The target is corrinoid adenosyltransferase, an enzyme that attaches an adenosyl group to vitamin B12 and related corrinoids. The site comprises its extended N-terminal segment, a pair of short strands, neighboring helices and a charged loop.

Target sequence: MTVNLTRIYTKLGDGGETHLGDMSRVPKTHPRIEAYGAVDELNAQLGVTLTVAGLPEAYAAWLRRVQNDLFDVGADLAVPHGGDRDRLRVHAGYTTWLEQACDEVNAGLAPLKSFVLPGGTPAAAHLHVARTVCRRAERRALGVDDGNPEVVRYLNRLSDLLFILSRGANGGDEPLWEPGASHQPPPPGAQDS

The starting design is a largely helical, 89-residue minibinder: QRFEITISGLDKIKKEFKNYSALEQFNILVSIAEFILNDDLSKEEQEKALRAFHELMMRFNKKYMQDKEYGEPARFLQVLFYFVILLQN

A model of the two together, with the target as the first chain:
């Protein structure tokens, strides 16, 4: 199944309104637009993460699967959920797959002993950005009336996966919050403050 | 297999849609999406073609979303429609 797309742009959104998946026209600030727009942004952040050197190949394969799932998530968010069985809908199996990926990575990690500072390797840092974007997408999805609850479950679990992958991308040596760091003296060689 | 799509031809395609095979119906929908995104259309023309795509996609998906052979094509069309919608955003 293929398409051949060339110009790719439309004029339909030039007036600050756009279509929902039921063809109703709404402002671009409508909660459904905000929700699947945030999912689109998340998918782009995964694309950035996939370009980073040092990302484990297993993680790259999982993120490519997630990028495909996020098209389904976006398509689902675009349409009011009304029990319609002739539409593509995100189902519980999408989330079960994420849980299995979480368990696989977690099996190789030591218990976490403190709060994680987001960062570390370039791959881990990008995974943390994607995690926070995912959490915002989840909040936007929660703001959608008549939404499919499986979408929210998927995004919630995905943020967990992205956190766990960031730990794995750091090899279990992620930066940790240090109690009392604000009381430490200035670094050697600092100017007289 | 591509179908020739024109604005004036959309009403006839909608009236005759049920008479096409499942494969032909799928190819018509792909051709309408390509028409929307490849041709130099006015805003009004894009609107008309997008409404035709949505109407015909809903008819196709009502019949085929749960079909063993055409369920995957039906999902493809819904994602394609979402992609066209997303470009407005």

All structures and binding outcomes here are computed, and none has been checked by experiment. Each design is made from, and compared with, the best one so far, called the template. Residues belong to the binder unless assigned to the target.

Problem: Is L50K something I'd regret ordering?

Solution: Probably; predicted binding gets far worse. L50, in helix 3, rests against target H19 and M23, whereas the lysine variant cannot be docked reliably. A charge likely suits this snug position poorly. The starting design remains the template.

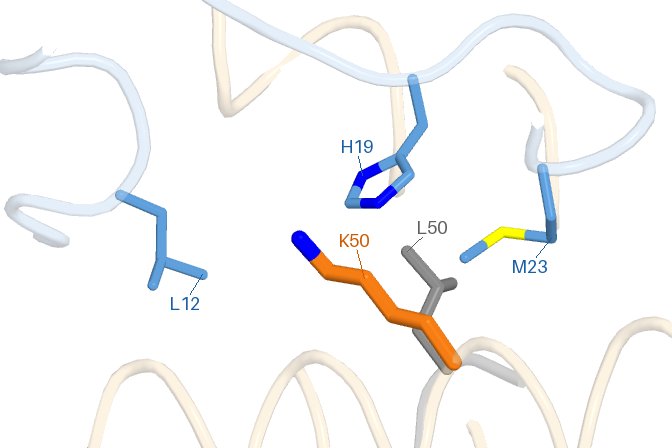
L50K near target L12, H19 and M23, with the old side chain gray, the new one orange and target residues blue. In every panel, a dashed line is a polar contact in that particular model; the description keeps to bonds found in a majority of the models.

Problem: Should I expect Q66R+R75H to leave binding intact, or change it?

Solution: Expect a change for the better. In the loop, R66 keeps glutamine's hydrogen bond to the target R85 backbone and adds a salt bridge to target D86, despite the positive R85 nearby. In helix 4, H75 still touches target L88 and gains a hydrogen bond to target D72. Either could help, and both enter the template.

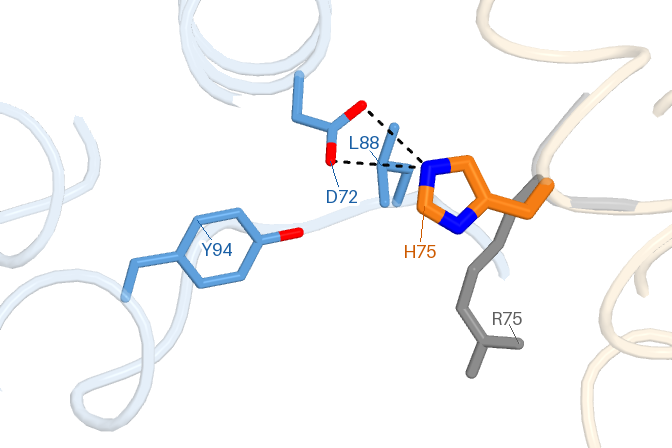
R75H with target D72, L88 and Y94.

Problem: Is L37M+D40G+R66M+Y82R expected to keep, gain or lose binding?

Solution: It is likely to lose a great deal. G40 gives up salt bridges to target R7 and K11, M66 lets go of the charged loop, and M37 loses a backbone bond to target R7. R82 brings a charge against target Y36 and F71, where an aromatic ring lay. The blame cannot be divided, and the template stands.

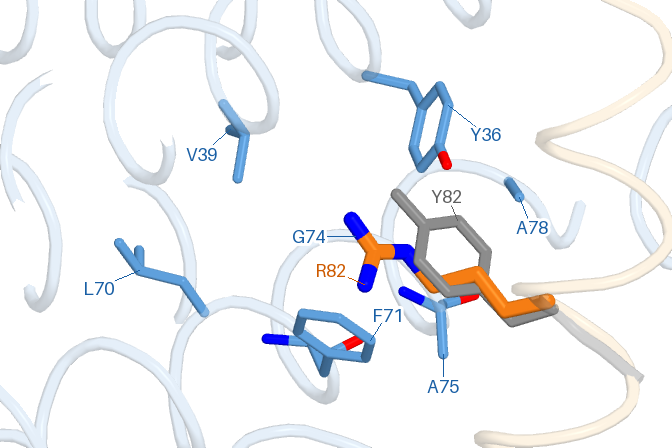
Y82R among target Y36, F71, G74, A75 and A78.

Problem: Would I regret ordering K43P?

Solution: Not really; predicted binding is about the same. Proline, early in helix 3, still touches target K11 and removes a positive charge near target R25, but contact with target L12 and the L41 backbone bond to target K11 disappear. These effects may offset one another. The template keeps lysine.

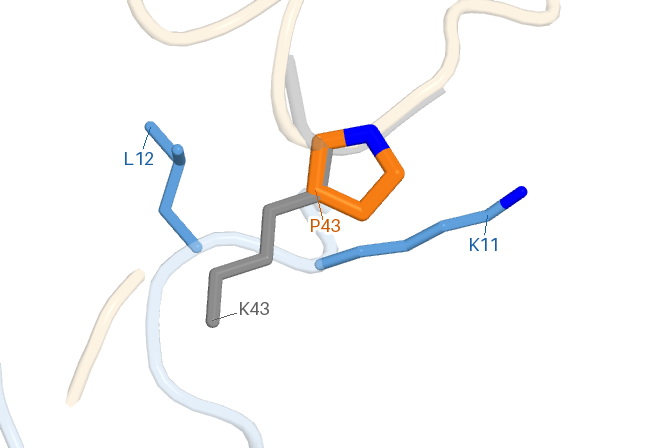
K43P beside target K11 and L12.

Problem: Does I85L leave binding intact, or change it?

Solution: The prediction changes for the better. Isoleucine in helix 4 sits against target H19, while leucine only brushes it and its surroundings. The contacts do not explain the gain, though leucine generally suits helices better. L85 joins the template.

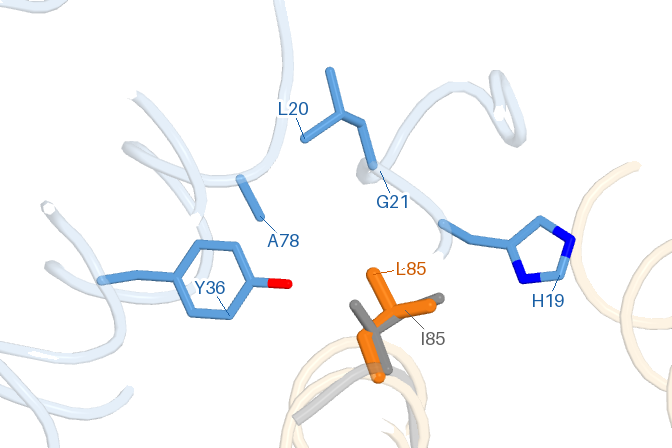
I85L near target H19, L20, G21, Y36 and A78.

Problem: Will E72Q keep, gain or lose binding?

Solution: It is predicted to keep it. Glutamate in helix 4 touches target M1, and glutamine grazes it. Neither the charge nor this contact seems to matter much, and the template is unchanged.

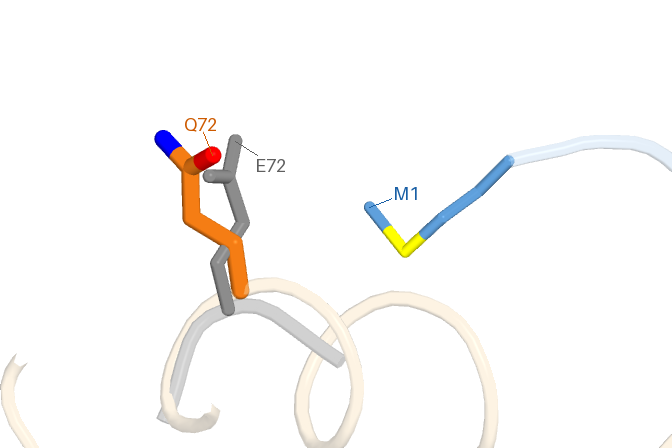
E72Q next to target M1.

Problem: Is R66K+F81L an order I'd regret?

Solution: Probably; modelled binding gets worse. K66 is still positive but holds neither of arginine's bonds to target R85 and D86, suggesting that charge alone is insufficient. In helix 4, L81 hardly reaches the target G21 and M23 patch that phenylalanine covered. Either loss could be responsible, and neither substitution is kept.

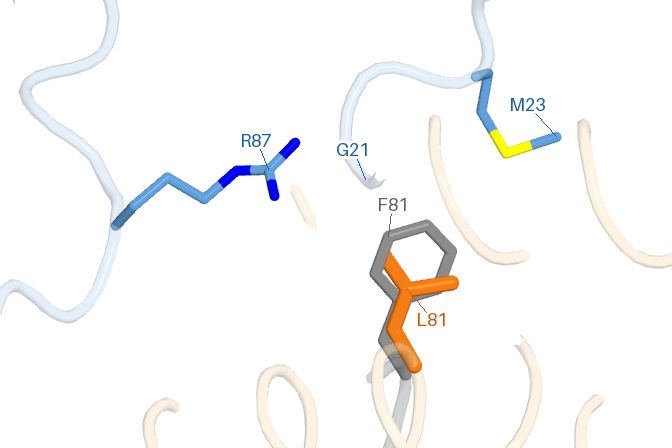
F81L with target G21, M23 and R87.

Problem: Should I expect L41V+P73A to preserve binding, or alter it?

Solution: Expect it to worsen. V41 retains the loop's backbone bond to target K11, while A73 and its neighbor E72 ease away from target M1. These small shifts explain little; proline may also help shape the start of helix 4. The template stays.

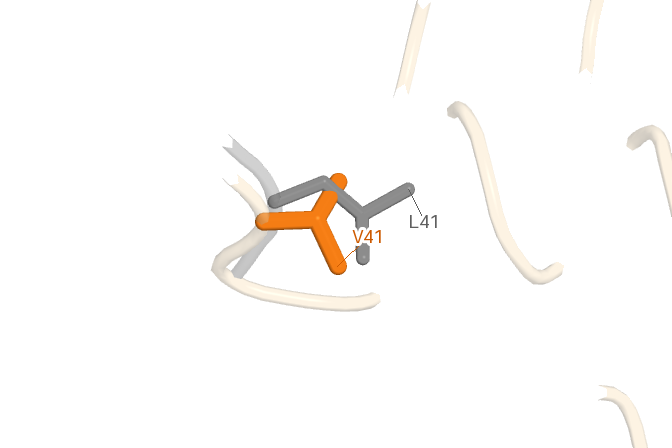
L41V, with no target residue close enough to be drawn.

Problem: I would like to learn whether D40N+N61L+F81Y+N89Y keeps, gains or loses binding.

Solution: It is predicted to lose heavily, with no dependable placement on the target. In the template, D40 pairs with target R7, N61 bonds to the target D86 backbone, F81 covers target G21 and M23, and N89 touches target Y36. Lost polar bonds or crowding by the tyrosines could be at fault. All four are discarded.

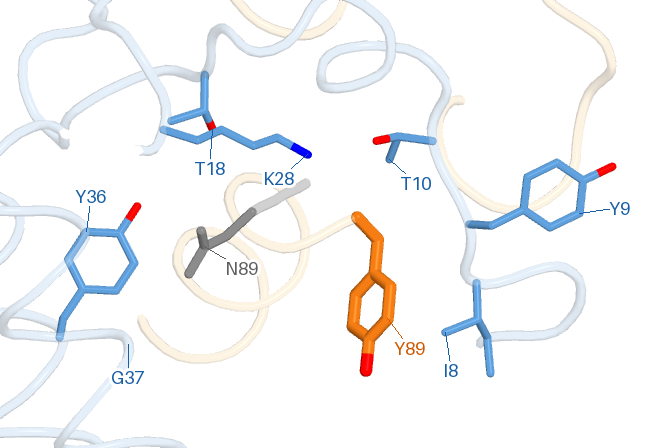
N89Y laid onto the earlier design's pose, near target T10, T18, K28 and Y36.

Problem: Would L37M+Q46V be a purchase to regret?

Solution: Probably; predicted binding declines. M37 reproduces leucine's contacts with target L5, R7 and I8. V46, in helix 3, still touches target T10 and L12 but lacks the amide that bonded to the target K11 backbone, and neighboring contacts with that lysine vanish too. This points to Q46V without isolating it. The template is retained.

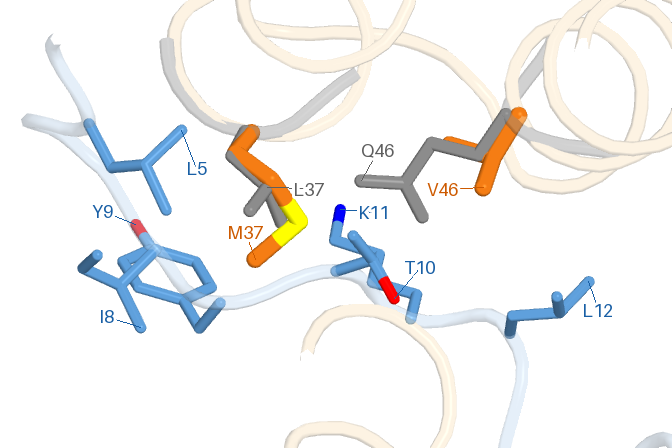
L37M+Q46V along target L5, I8, T10, K11 and L12.

Problem: Does I36T+N38Y change binding, or leave it intact?

Solution: It changes for the worse in the model. I36 makes only glancing contact, and threonine makes no lasting one. N38, in helix 2, hydrogen-bonds to target N4 and T6; tyrosine loses those bonds, and L37 loses its backbone pairing with target R7 and I8. The bulky ring may displace this stretch. Neither is adopted.

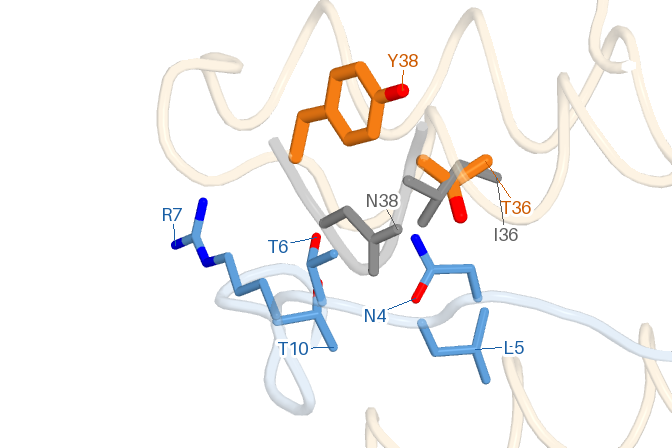
I36T+N38Y near target N4, L5, T6, R7 and T10.

Problem: Is F76L expected to keep, gain or lose binding?

Solution: It is likely to lose binding. The phenylalanine in helix 4 spans target M1, T2 and V3, whereas leucine reaches only M1, and neighboring contacts with that methionine fade. A broad ring seems to hold the target's N-terminus better. The template keeps F76.

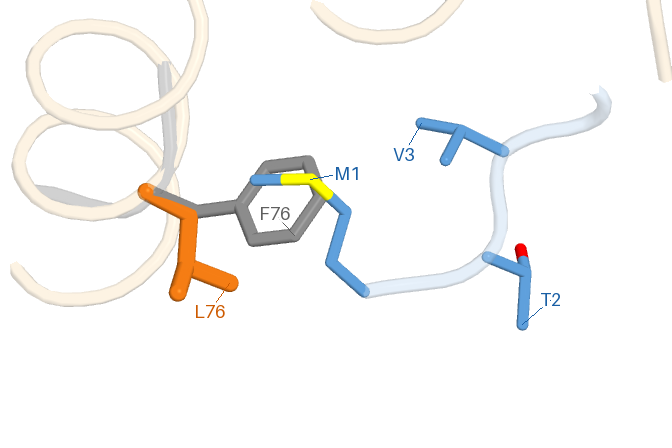
F76L against target M1, T2 and V3.

Problem: Would I regret ordering E34D+L37Y+R66D+L85A?

Solution: Very probably; predicted binding is far worse. Y37 touches more of the target's N-terminal segment but forfeits backbone pairing with it, while D34 shifts its hydrogen bonding from target N4 to T6. D66 exchanges target D86 for R85 as its salt-bridge partner, and A85 offers little surface. New contacts apparently fail to replace the old fit. The template stands.

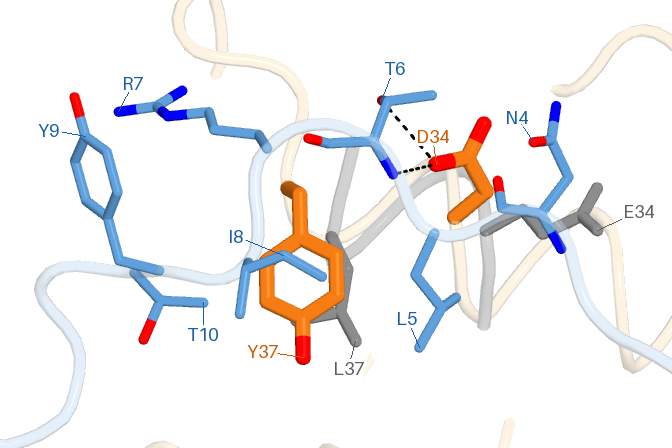
E34D+L37Y along target N4 through T10.

Problem: Should I expect F26Y+S42N+M57F+F76Y to leave binding as it is, or change it?

Solution: Expect it to become much worse; no trustworthy complex emerges. F26 and F76 normally meet target M1, where added hydroxyls may be unwelcome. S42 and M57 merely skim target K11 and R87, respectively, and larger residues could disturb the binder itself. The cause is unresolved, and nothing carries forward.

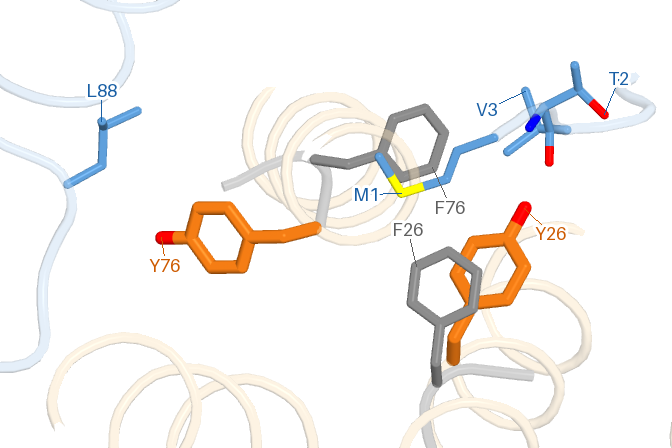
F26Y+F76Y laid onto the earlier design's pose, near target M1, T2, V3 and L88.

Problem: Will Q46E+R66Q+Y82F+L85I keep, gain or lose binding?

Solution: A large loss is predicted. E46 preserves glutamine's contacts and adds a hydrogen bond to target T10, but Q66 detaches from target R85 and D86, and F82 no longer reaches target F71. I85 also undoes an earlier favorable substitution. These costs may add up, and the template is unchanged.

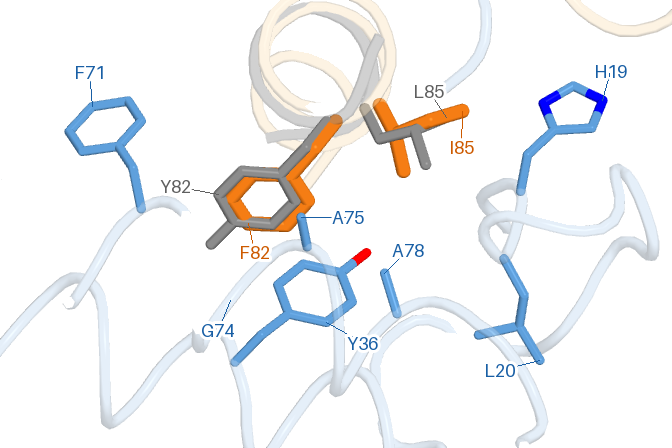
Y82F+L85I near target H19, Y36, F71, A75 and A78.

Problem: Is F26L+E34S+E72Q+Q78M something I'd regret ordering?

Solution: Very probably; computed binding falls sharply. L26 still meets target M1, while Q72, harmless alone, drifts off it. Serine at 34 loses glutamate's hydrogen bond to the target N4 backbone, and M78 touches target R87 and L88 without bonding to the latter's backbone. Those missing bonds are plausible causes. None of the four is kept.

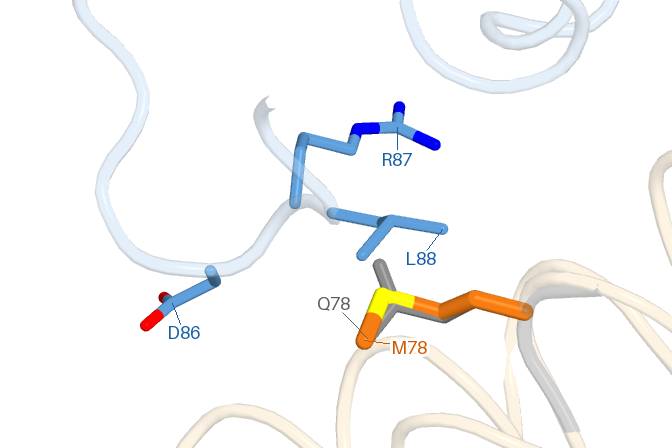
Q78M beside target D86, R87 and L88.

Problem: Does V30I+K43E+Q78D+N89V leave binding intact, or change it?

Solution: The prediction improves. In helix 2, the larger I30 settles against target V3, and E43 removes the positive charge near target R25. D78 keeps the bond to the target L88 backbone and adds a salt bridge to target R87, although H54 loses its bond to that arginine. The terminal V89 extends contact from target Y36 to T18 and I33. No single substitution can claim the gain; all four enter the template.

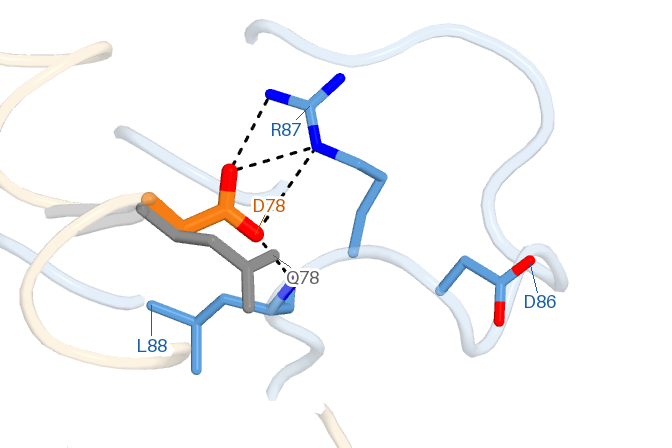
Q78D beside target D86, R87 and L88.

Problem: I would be grateful to learn whether I36T+Q88M is expected to keep, gain or lose binding.

Solution: It is likely to lose binding. T36 again gives up a faint contact. Q88, at the end of helix 4, hydrogen-bonds to target T18 and H19, and methionine can only rest against this area. That loss is a plausible cause, but I36T appears in two weaker designs and may contribute. The template stays.

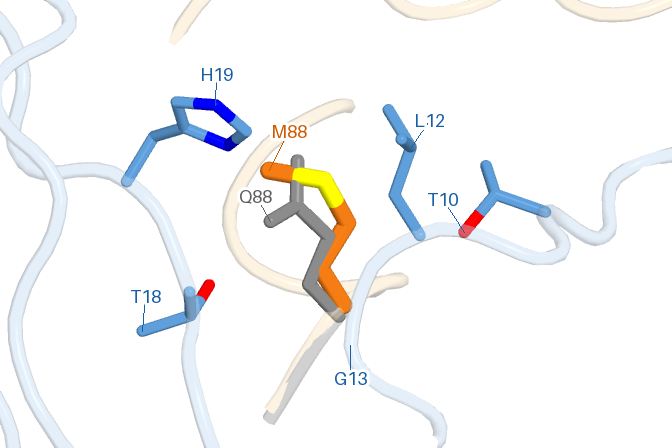
Q88M among target T10, L12, T18 and H19.

The best design overall carries V30I+K43E+Q66R+R75H+Q78D+I85L+N89V. Its interface is modelled with confidence, and its predicted binding is far better than at the start.

Final sequence: QRFEITISGLDKIKKEFKNYSALEQFNILISIAEFILNDDLSEEEQEKALRAFHELMMRFNKKYMRDKEYGEPAHFLDVLFYFVLLLQV

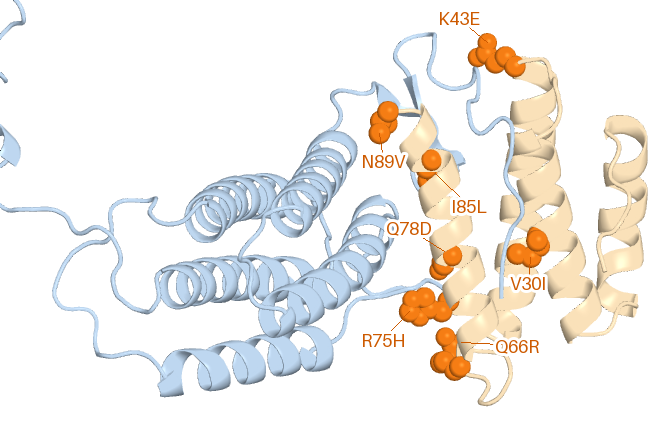
The whole final complex, with the target pale blue, the binder pale orange and side chains that differ from the start as orange spheres.

The predictions favor a binder that holds the target's N-terminal segment with both nonpolar surface and hydrogen bonds: F76 over target M1 to V3, supported by I30, then E34, N38 and the backbone of L37 along target N4 to I8. D40 and Q46 continue this grip at target R7 and K11.

Around target H19 and M23, they favor leucine at 50 and 85, with F81 nearby and the amide of Q88 bonding to the strand. Y82 and V89 cover the target's helices. At the charged loop, they favor complementary partners, R66 for target D86 and D78 for target R87, with H75 reaching target D72.

They disfavor lysine at 50, leucine at 76, tyrosine at 37 or 38, and nonpolar replacements for the hydrogen-bonding residues at 46, 66, 78 and 88. Positions 43 and 72 appear tolerant. Only the preferences at 43, 50, 72, 76 and 85 are tested by single substitutions; the rest are inferred from combinations.